# Reading mutations in a minibinder against a DUF1579 protein

The target is a DUF1579 domain-containing protein from the Terrabacteria group.

Target sequence: MSEHDFDFLHGRWHVTNRKIADIAGRGRDWVEFSSKAEVRPVLGGAANVDSLHADDWEGFTLRQYDPARRVWRIWWASTRAPGHLDPPLEGGFTDGHGVFLGDDVVGGQAVKLRFDWTAGERPVWRQSFSHDGGDTWEENWVMRFERV

Starting binder sequence: MLTPAERAEAELRALLRLVSRLMRLHKESSSPAERAELQAEIDRAAARHVEVWEDQYGYPEDYPDPAGV

The two are predicted to dock like this:
Amino acid sequence: MSEHDFDFLHGRWHVTNRKIADIAGRGRDWVEFSSKAEVRPVLGGAANVDSLHADDWEGFTLRQYDPARRVWRIWWASTRAPGHLDPPLEGGFTDGHGVFLGDDVVGGQAVKLRFDWTAGERPVWRQSFSHDGGDTWEENWVMRFERV
Amino acid sequence: MLTPAERAEAELRALLRLVSRLMRLHKESSSPAERAELQAEIDRAAARHVEVWEDQYGYPEDYPDPAGV
């Protein structure tokens, strides 16, 4: 695990999204849409920032390595909640697979939040919630990245 | 003096920290009665979080879903 674990993600990407239409309502219907991402190193390579652009909103992600604890932290913000910033997810990579955990309240329910990254030439990001304290997980969003 | 928006954000952060702590305590407890009480506290904190969020932002807290997808 190192500050280079996210180097695979640098650059510009076309992103194919599959997402549960109503995540808050725990719906079962999937929708597809495209987005664009641009990931660039900052802080001398110890971190990266991501700009995600969709039709009616923008997202920002900061991913930062903490060398003392040997952990990555991931923060997210968007134009849908100006000024809001949740505590970060924390995690790291093993053999090209990253797992990151956090907590949230969605649809009036406390959830454990999980990201899974698959590194490589065509990376994949997955989001899952647990409504039972981490015993079972429901995947609700998949992003597949293709370099532009 | 905090603005209304700053007070809302401070409350949202505090509620999420509380939910996180309560979920950890719930996971660690083997007492059915204690687990039930912790779950009730989690539910109340989550309900309050929704209330504060919707009052501040006008939208349910959700992940973005672009129109026409």

Every structure and every effect on binding described here is computed, not measured.

## Round 1

Problem: Binder M23, in helix 1, rests against target D103, A110, V111 and K112, while the binder's last residue, V69, meets target E32 and F33. What does M23→K + V69→M do?

Solution: The pair is computed to be strongly unfavorable, so the start remains the parent, the design we mutate next. No reliable binding arrangement emerges. Lysine may suit a partly nonpolar patch poorly, but either mutation could be responsible.

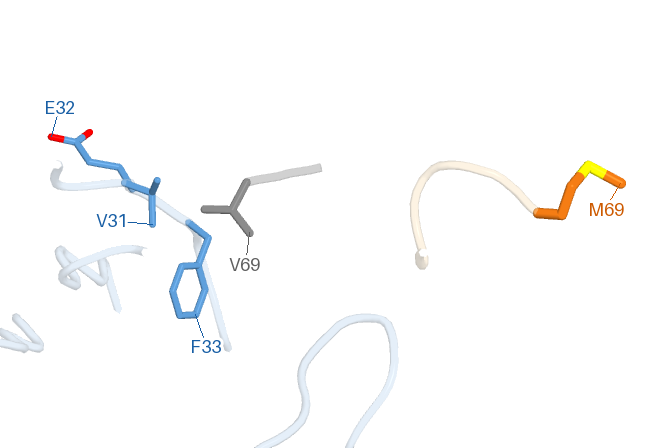
V69→M overlaid on the parent's pose, with the old side chain gray, the new one orange, and target V31, E32 and F33 blue. These views use one predicted model apiece and draw its polar contacts as dashes; a bond that most other predictions lack is treated as absent in the text.

## Round 2

Problem: In helix 1, L12 grazes target H84, and S20 hydrogen-bonds to target D103. How does L12→Y + S20→K fare?

Solution: The calculation disfavors it. Y12 lies against target H84 and hydrogen-bonds to D86, but K20 touches D103 without serine's hydrogen bond. Binder Y63 also loses target I23, Q127 and W141. These losses may outweigh the gains.

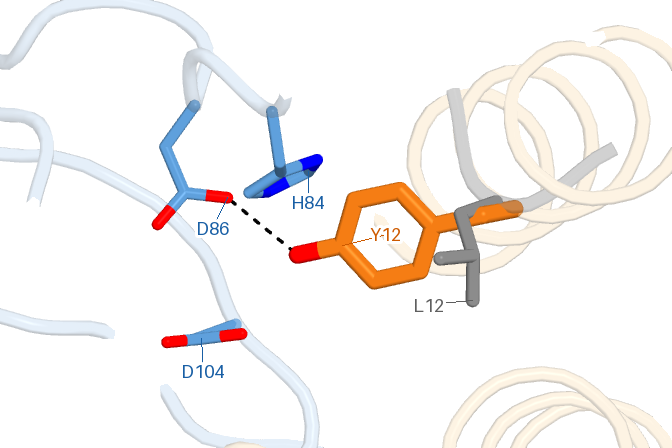
L12→Y with target H84, D86 and D104.

## Round 3

Problem: Binder V69 sits against target E32 and F33. What would you expect from V69→R?

Solution: It is heavily disfavored, and the binder cannot be placed with confidence. The nearby glutamate is apparently not enough to make arginine useful in this parent.

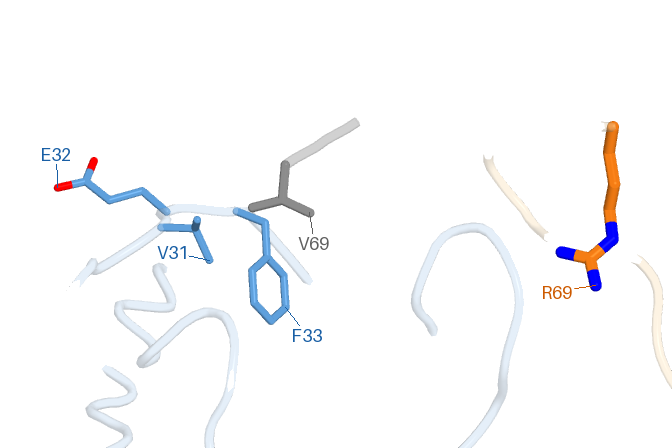
V69→R overlaid on the parent's pose, near target V31, E32 and F33.

## Round 4

Problem: A46, in helix 2, contacts target V105 and Q109. What follows from A46→V?

Solution: The computed effect is very unfavorable. Valine also reaches target G108 and A110, but the binder shifts, and its K27 loses a hydrogen bond to the target's G133 backbone. The branched side chain probably needs more room than this spot offers.

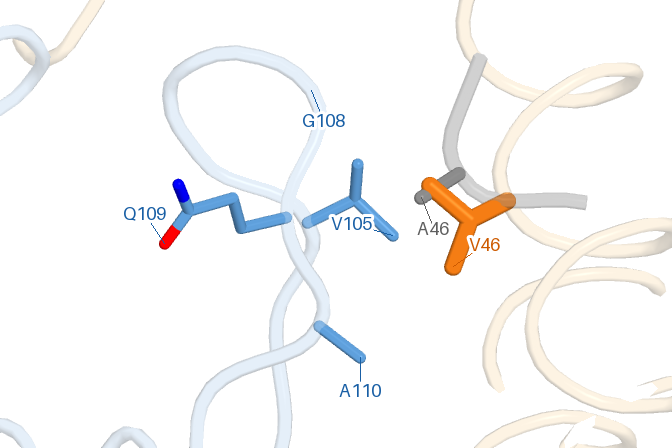
A46→V with target V105, G108, Q109 and A110.

## Round 5

Problem: E61, in the binder's tail, lies near the like charges of target D86 and D104. What happens with E61→D?

Solution: The calculation is indifferent, and the parent stays. D61 leaves those acids and brushes target A24 and G107, while binder Y63 loses contacts. Reduced repulsion may be offset by poorer packing.

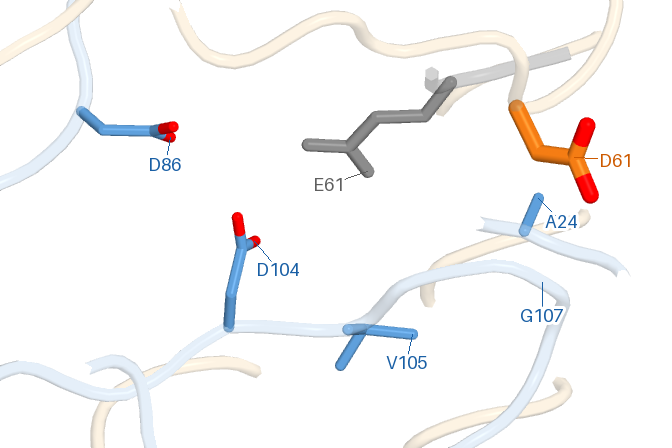
E61→D with target A24, D86, D104, V105 and G107.

## Round 6

Problem: Tail residue A67 only skims target D56. How does A67→Q compare with the parent?

Solution: It is strongly disfavored by the calculation, which finds no dependable pose. Alanine's faint contact does not explain so large an effect.

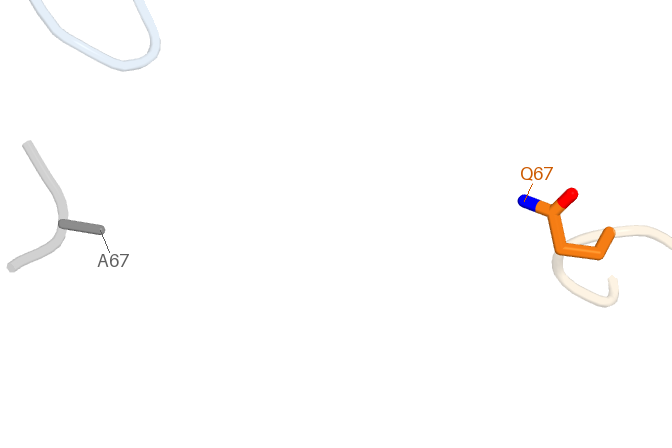
A67→Q overlaid on the parent's pose, with no target residue close enough to draw.

## Round 7

Problem: Binder L12 makes only glancing contact with target H84. What about L12→T?

Solution: This is computed to be highly unfavorable. T12 has no consistent target partner, and binder Y63 again loses contacts. Threonine's lower helix propensity could matter, though the local contacts offer little explanation.

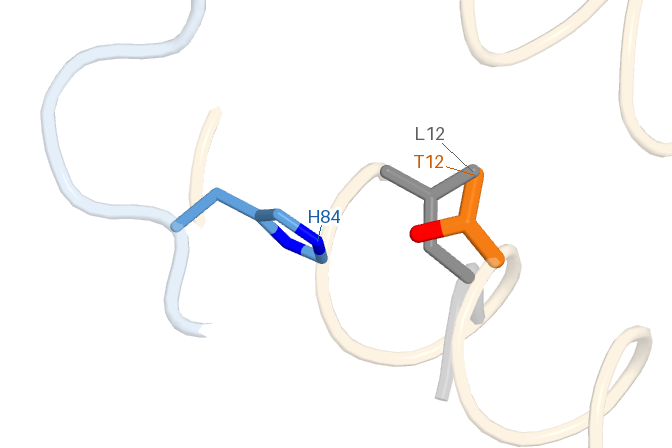
L12→T beside target H84.

## Round 8

Problem: L16, in helix 1, nestles against target P87, D103 and D104. What does L16→F bring?

Solution: The calculation sharply disfavors it and yields no trustworthy complex. A rigid aromatic ring may not fit the space that leucine occupies.

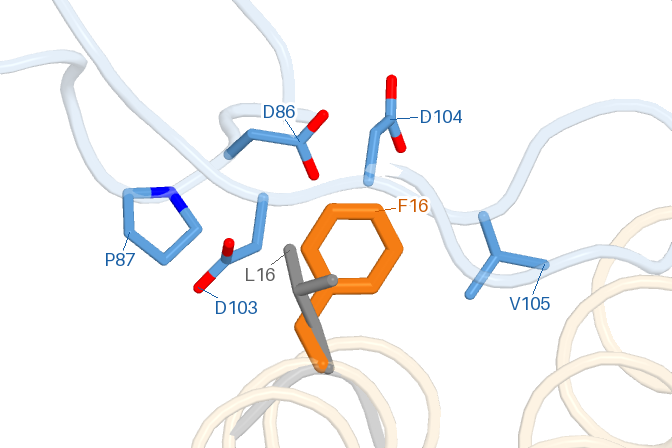
L16→F overlaid on the parent's pose, with target D86, P87, D103, D104 and V105.

## Round 9

Problem: Binder M23 spans target D103, A110, V111 and K112. What is the effect of M23→V?

Solution: It is computed to be very unfavorable, leaving the binder's placement uncertain. Valine is shorter and branched, and the lysine tried earlier is charged, so this site plausibly prefers a long, flexible, nonpolar side chain.

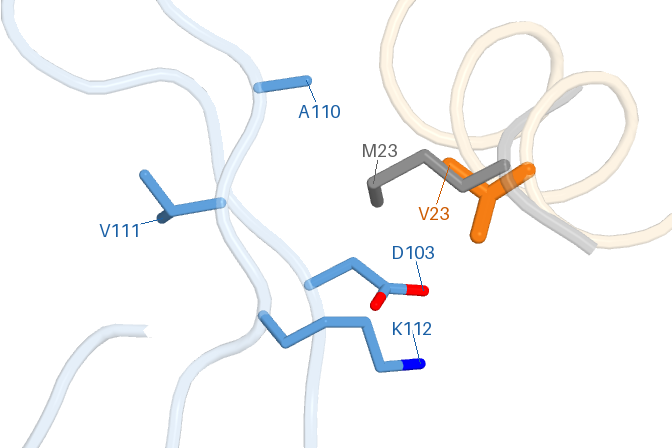
M23→V overlaid on the parent's pose, with target D103, A110, V111 and K112.

## Round 10

Problem: In the tail, Y59 grazes target R80, and D65 lightly touches target K19, A21, V31, W57 and R80. Where does Y59→P + D65→G lead?

Solution: The pair is favored by the calculation, and this variant becomes the parent. P59 makes no lasting target contact, while G65 brushes target W76 and W141. Binder P66 now packs against W76, binder Y57 reaches target H84, and binder D62 forms a salt bridge with target K19. Proline restricts the backbone and glycine frees it, so together they may reroute the tail. Neither can be credited alone.

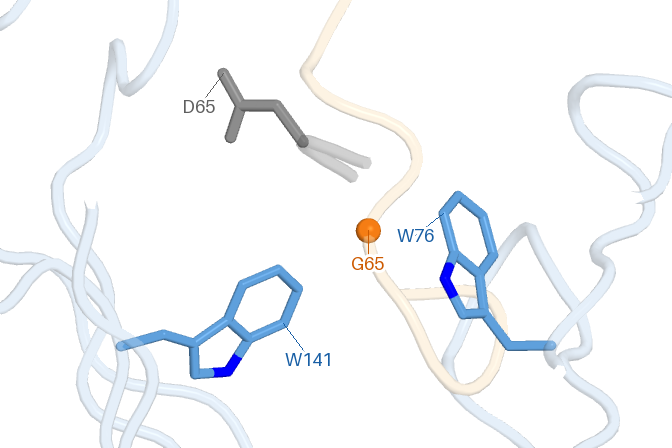
D65→G with target W76 and W141, the old binder overlaid on the new pose.

## Round 11

Problem: V50, in helix 2, just reaches target V105 and G108. What do you predict for V50→G?

Solution: It is computed to be favorable and is carried forward. G50 only skims G108, but binder V19 gains target V105, and binder A46 trades V105 for target Q109 and A110. The salt bridge from binder D62 is lost. Removing the side chain may let the helices settle better around this target loop.

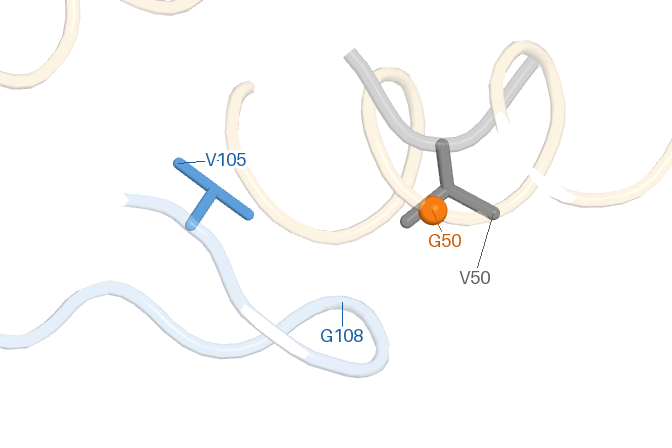
V50→G with target V105 and G108.

## Round 12

Problem: V19, in helix 1, leans on target V105 and A110. How is V19→K received?

Solution: The calculation strongly disfavors it, with no credible pose. The likely cost is placing a charge against nonpolar side chains.

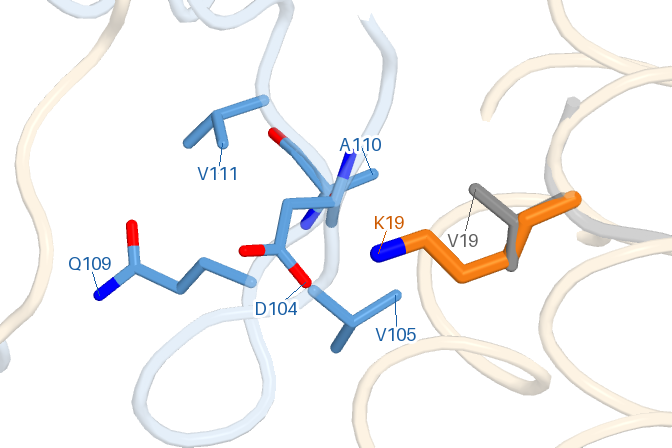
V19→K overlaid on the parent's pose, with target D104, V105, Q109, A110 and V111.

## Round 13

Problem: Binder V19 contacts target V105 and A110, and its neighbor S20 hydrogen-bonds to target D103. What comes of V19→L + S20→Y?

Solution: Together they are computed to be highly unfavorable. L19 scarcely meets valine's partners, Y20 touches D103 without the hydrogen bond, and binder V69 loses target D50 and L52. Extra bulk may hold the helix away, though the two effects cannot be separated.

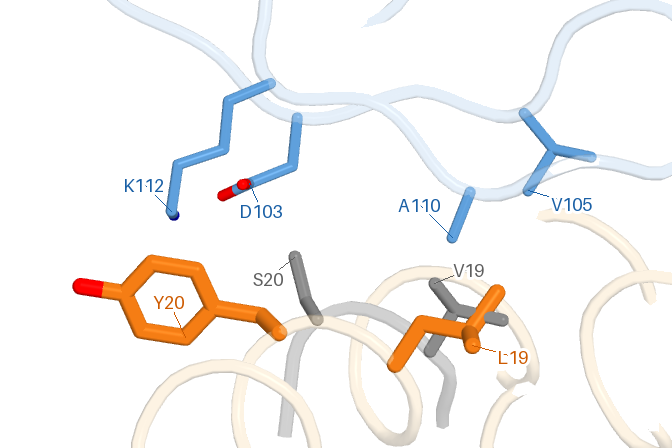
V19→L + S20→Y with target D103, V105, A110 and K112.

## Round 14

Problem: In the present parent, D62 has no regular target partner. Binder V69 now lies against target D50, L52, M143 and F145, with a backbone hydrogen bond to target R63. What does D62→W + V69→M do?

Solution: The pair is computed to be about neutral and is not kept. W62 rests on target K19 and R80, and M69 on target D50 and W117. New packing may balance what valine gave up.

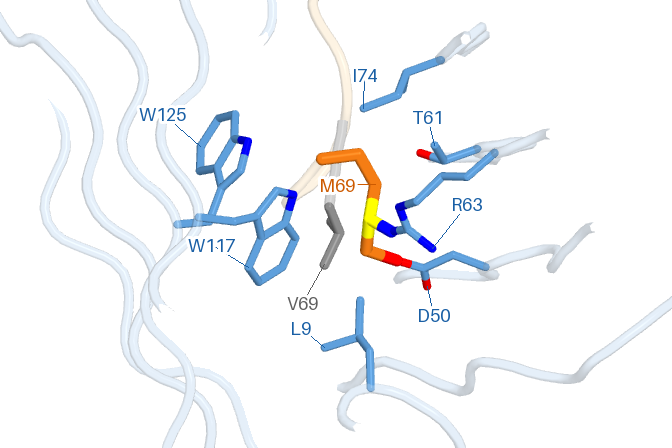
V69→M among target L9, D50, T61, R63, I74, W117 and W125.

## Round 15

Problem: Binder P66 lies against target W76. How does P66→N turn out?

Solution: It is neither favored nor disfavored, so proline stays. N66 only brushes target W76, F115 and Q127, suggesting that close packing at this position is dispensable.

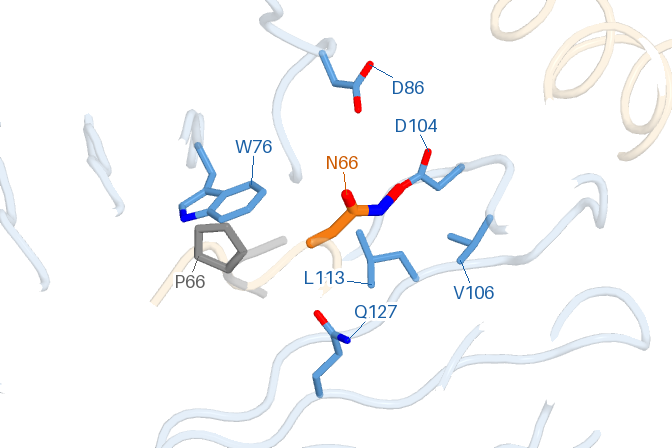
P66→N with target residues including W76 and Q127, the old binder overlaid on the new pose.

## Round 16

Problem: Binder P64 grazes target K19, and V69 occupies the patch around target L52, M143 and F145. What results from P64→S + V69→R?

Solution: The calculation shows little change, and the parent stands. The pose shifts: S64 meets target R80, while R69 forms salt bridges with target D86 and D104 and hydrogen-bonds to the V105 backbone. The contrast with round 3 suggests that arginine's effect depends on the rest of the binder.

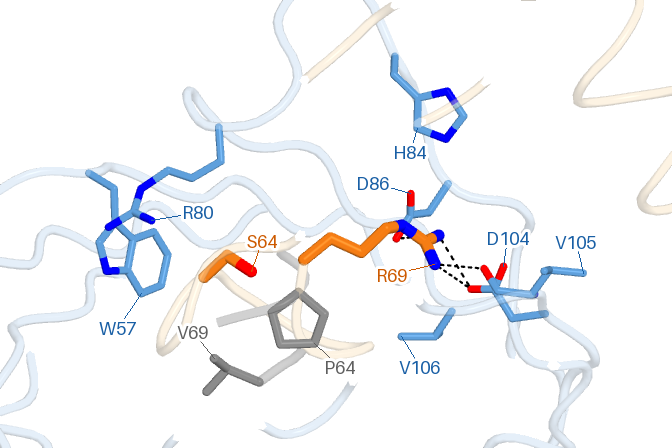
P64→S + V69→R with target residues including R80, D86, D104 and V105, the old binder overlaid on the new pose.

## Round 17

Problem: Tail residue P60 contacts target A24. What is your guess for P60→E?

Solution: The computed outcome is essentially unchanged, and the mutation is set aside. E60 meets target V106 and hydrogen-bonds to the G107 backbone, apparently an even trade.

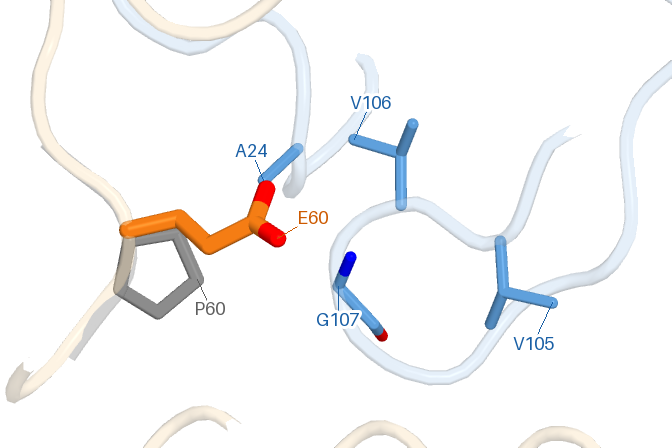
P60→E with target A24, V105, V106 and G107.

## What the target wants

The best design comes from round 11. It carries V50→G + Y59→P + D65→G and is computed to be far more favorable than the start, with a confidently predicted interface.

Final sequence: MLTPAERAEAELRALLRLVSRLMRLHKESSSPAERAELQAEIDRAAARHGEVWEDQYGPPEDYPGPAGV

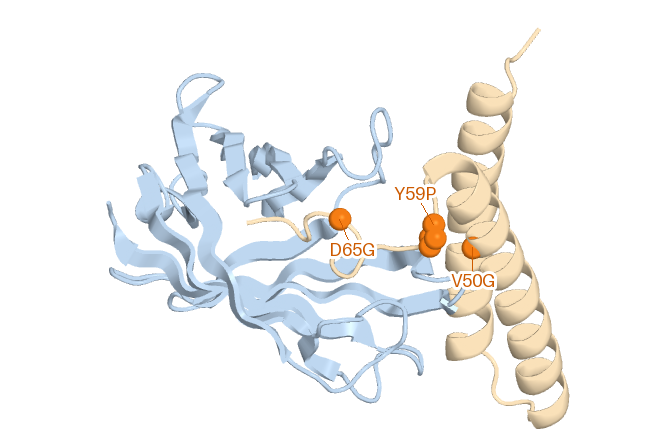
The whole final complex, with the target pale blue, the binder pale orange and side chains that differ from the start as orange spheres.

On helix 1, the predictions favor closely fitted nonpolar side chains: L16 against target P87 and D104, V19 against target V105 and A110, and M23 against target D103 and V111. A small hydrogen-bond donor at binder position 20 appears to suit target D103, although serine is replaced only in paired mutations. On helix 2, they favor small residues at 46 and 50. The aromatic W53 and Y57 cover target A81 and H84 but are never varied.

In the tail, the predictions favor P59 with G65. Binder A67 ends up against target W125 and W141, and V69 against target L52, M143 and F145, and this tail tolerates several substitutions. The calculations argue against charge at binder position 19, extra bulk at 16 or 46, short branched residues at 12 or 23 and, at least in the starting tail, glutamine at 67 or arginine at 69.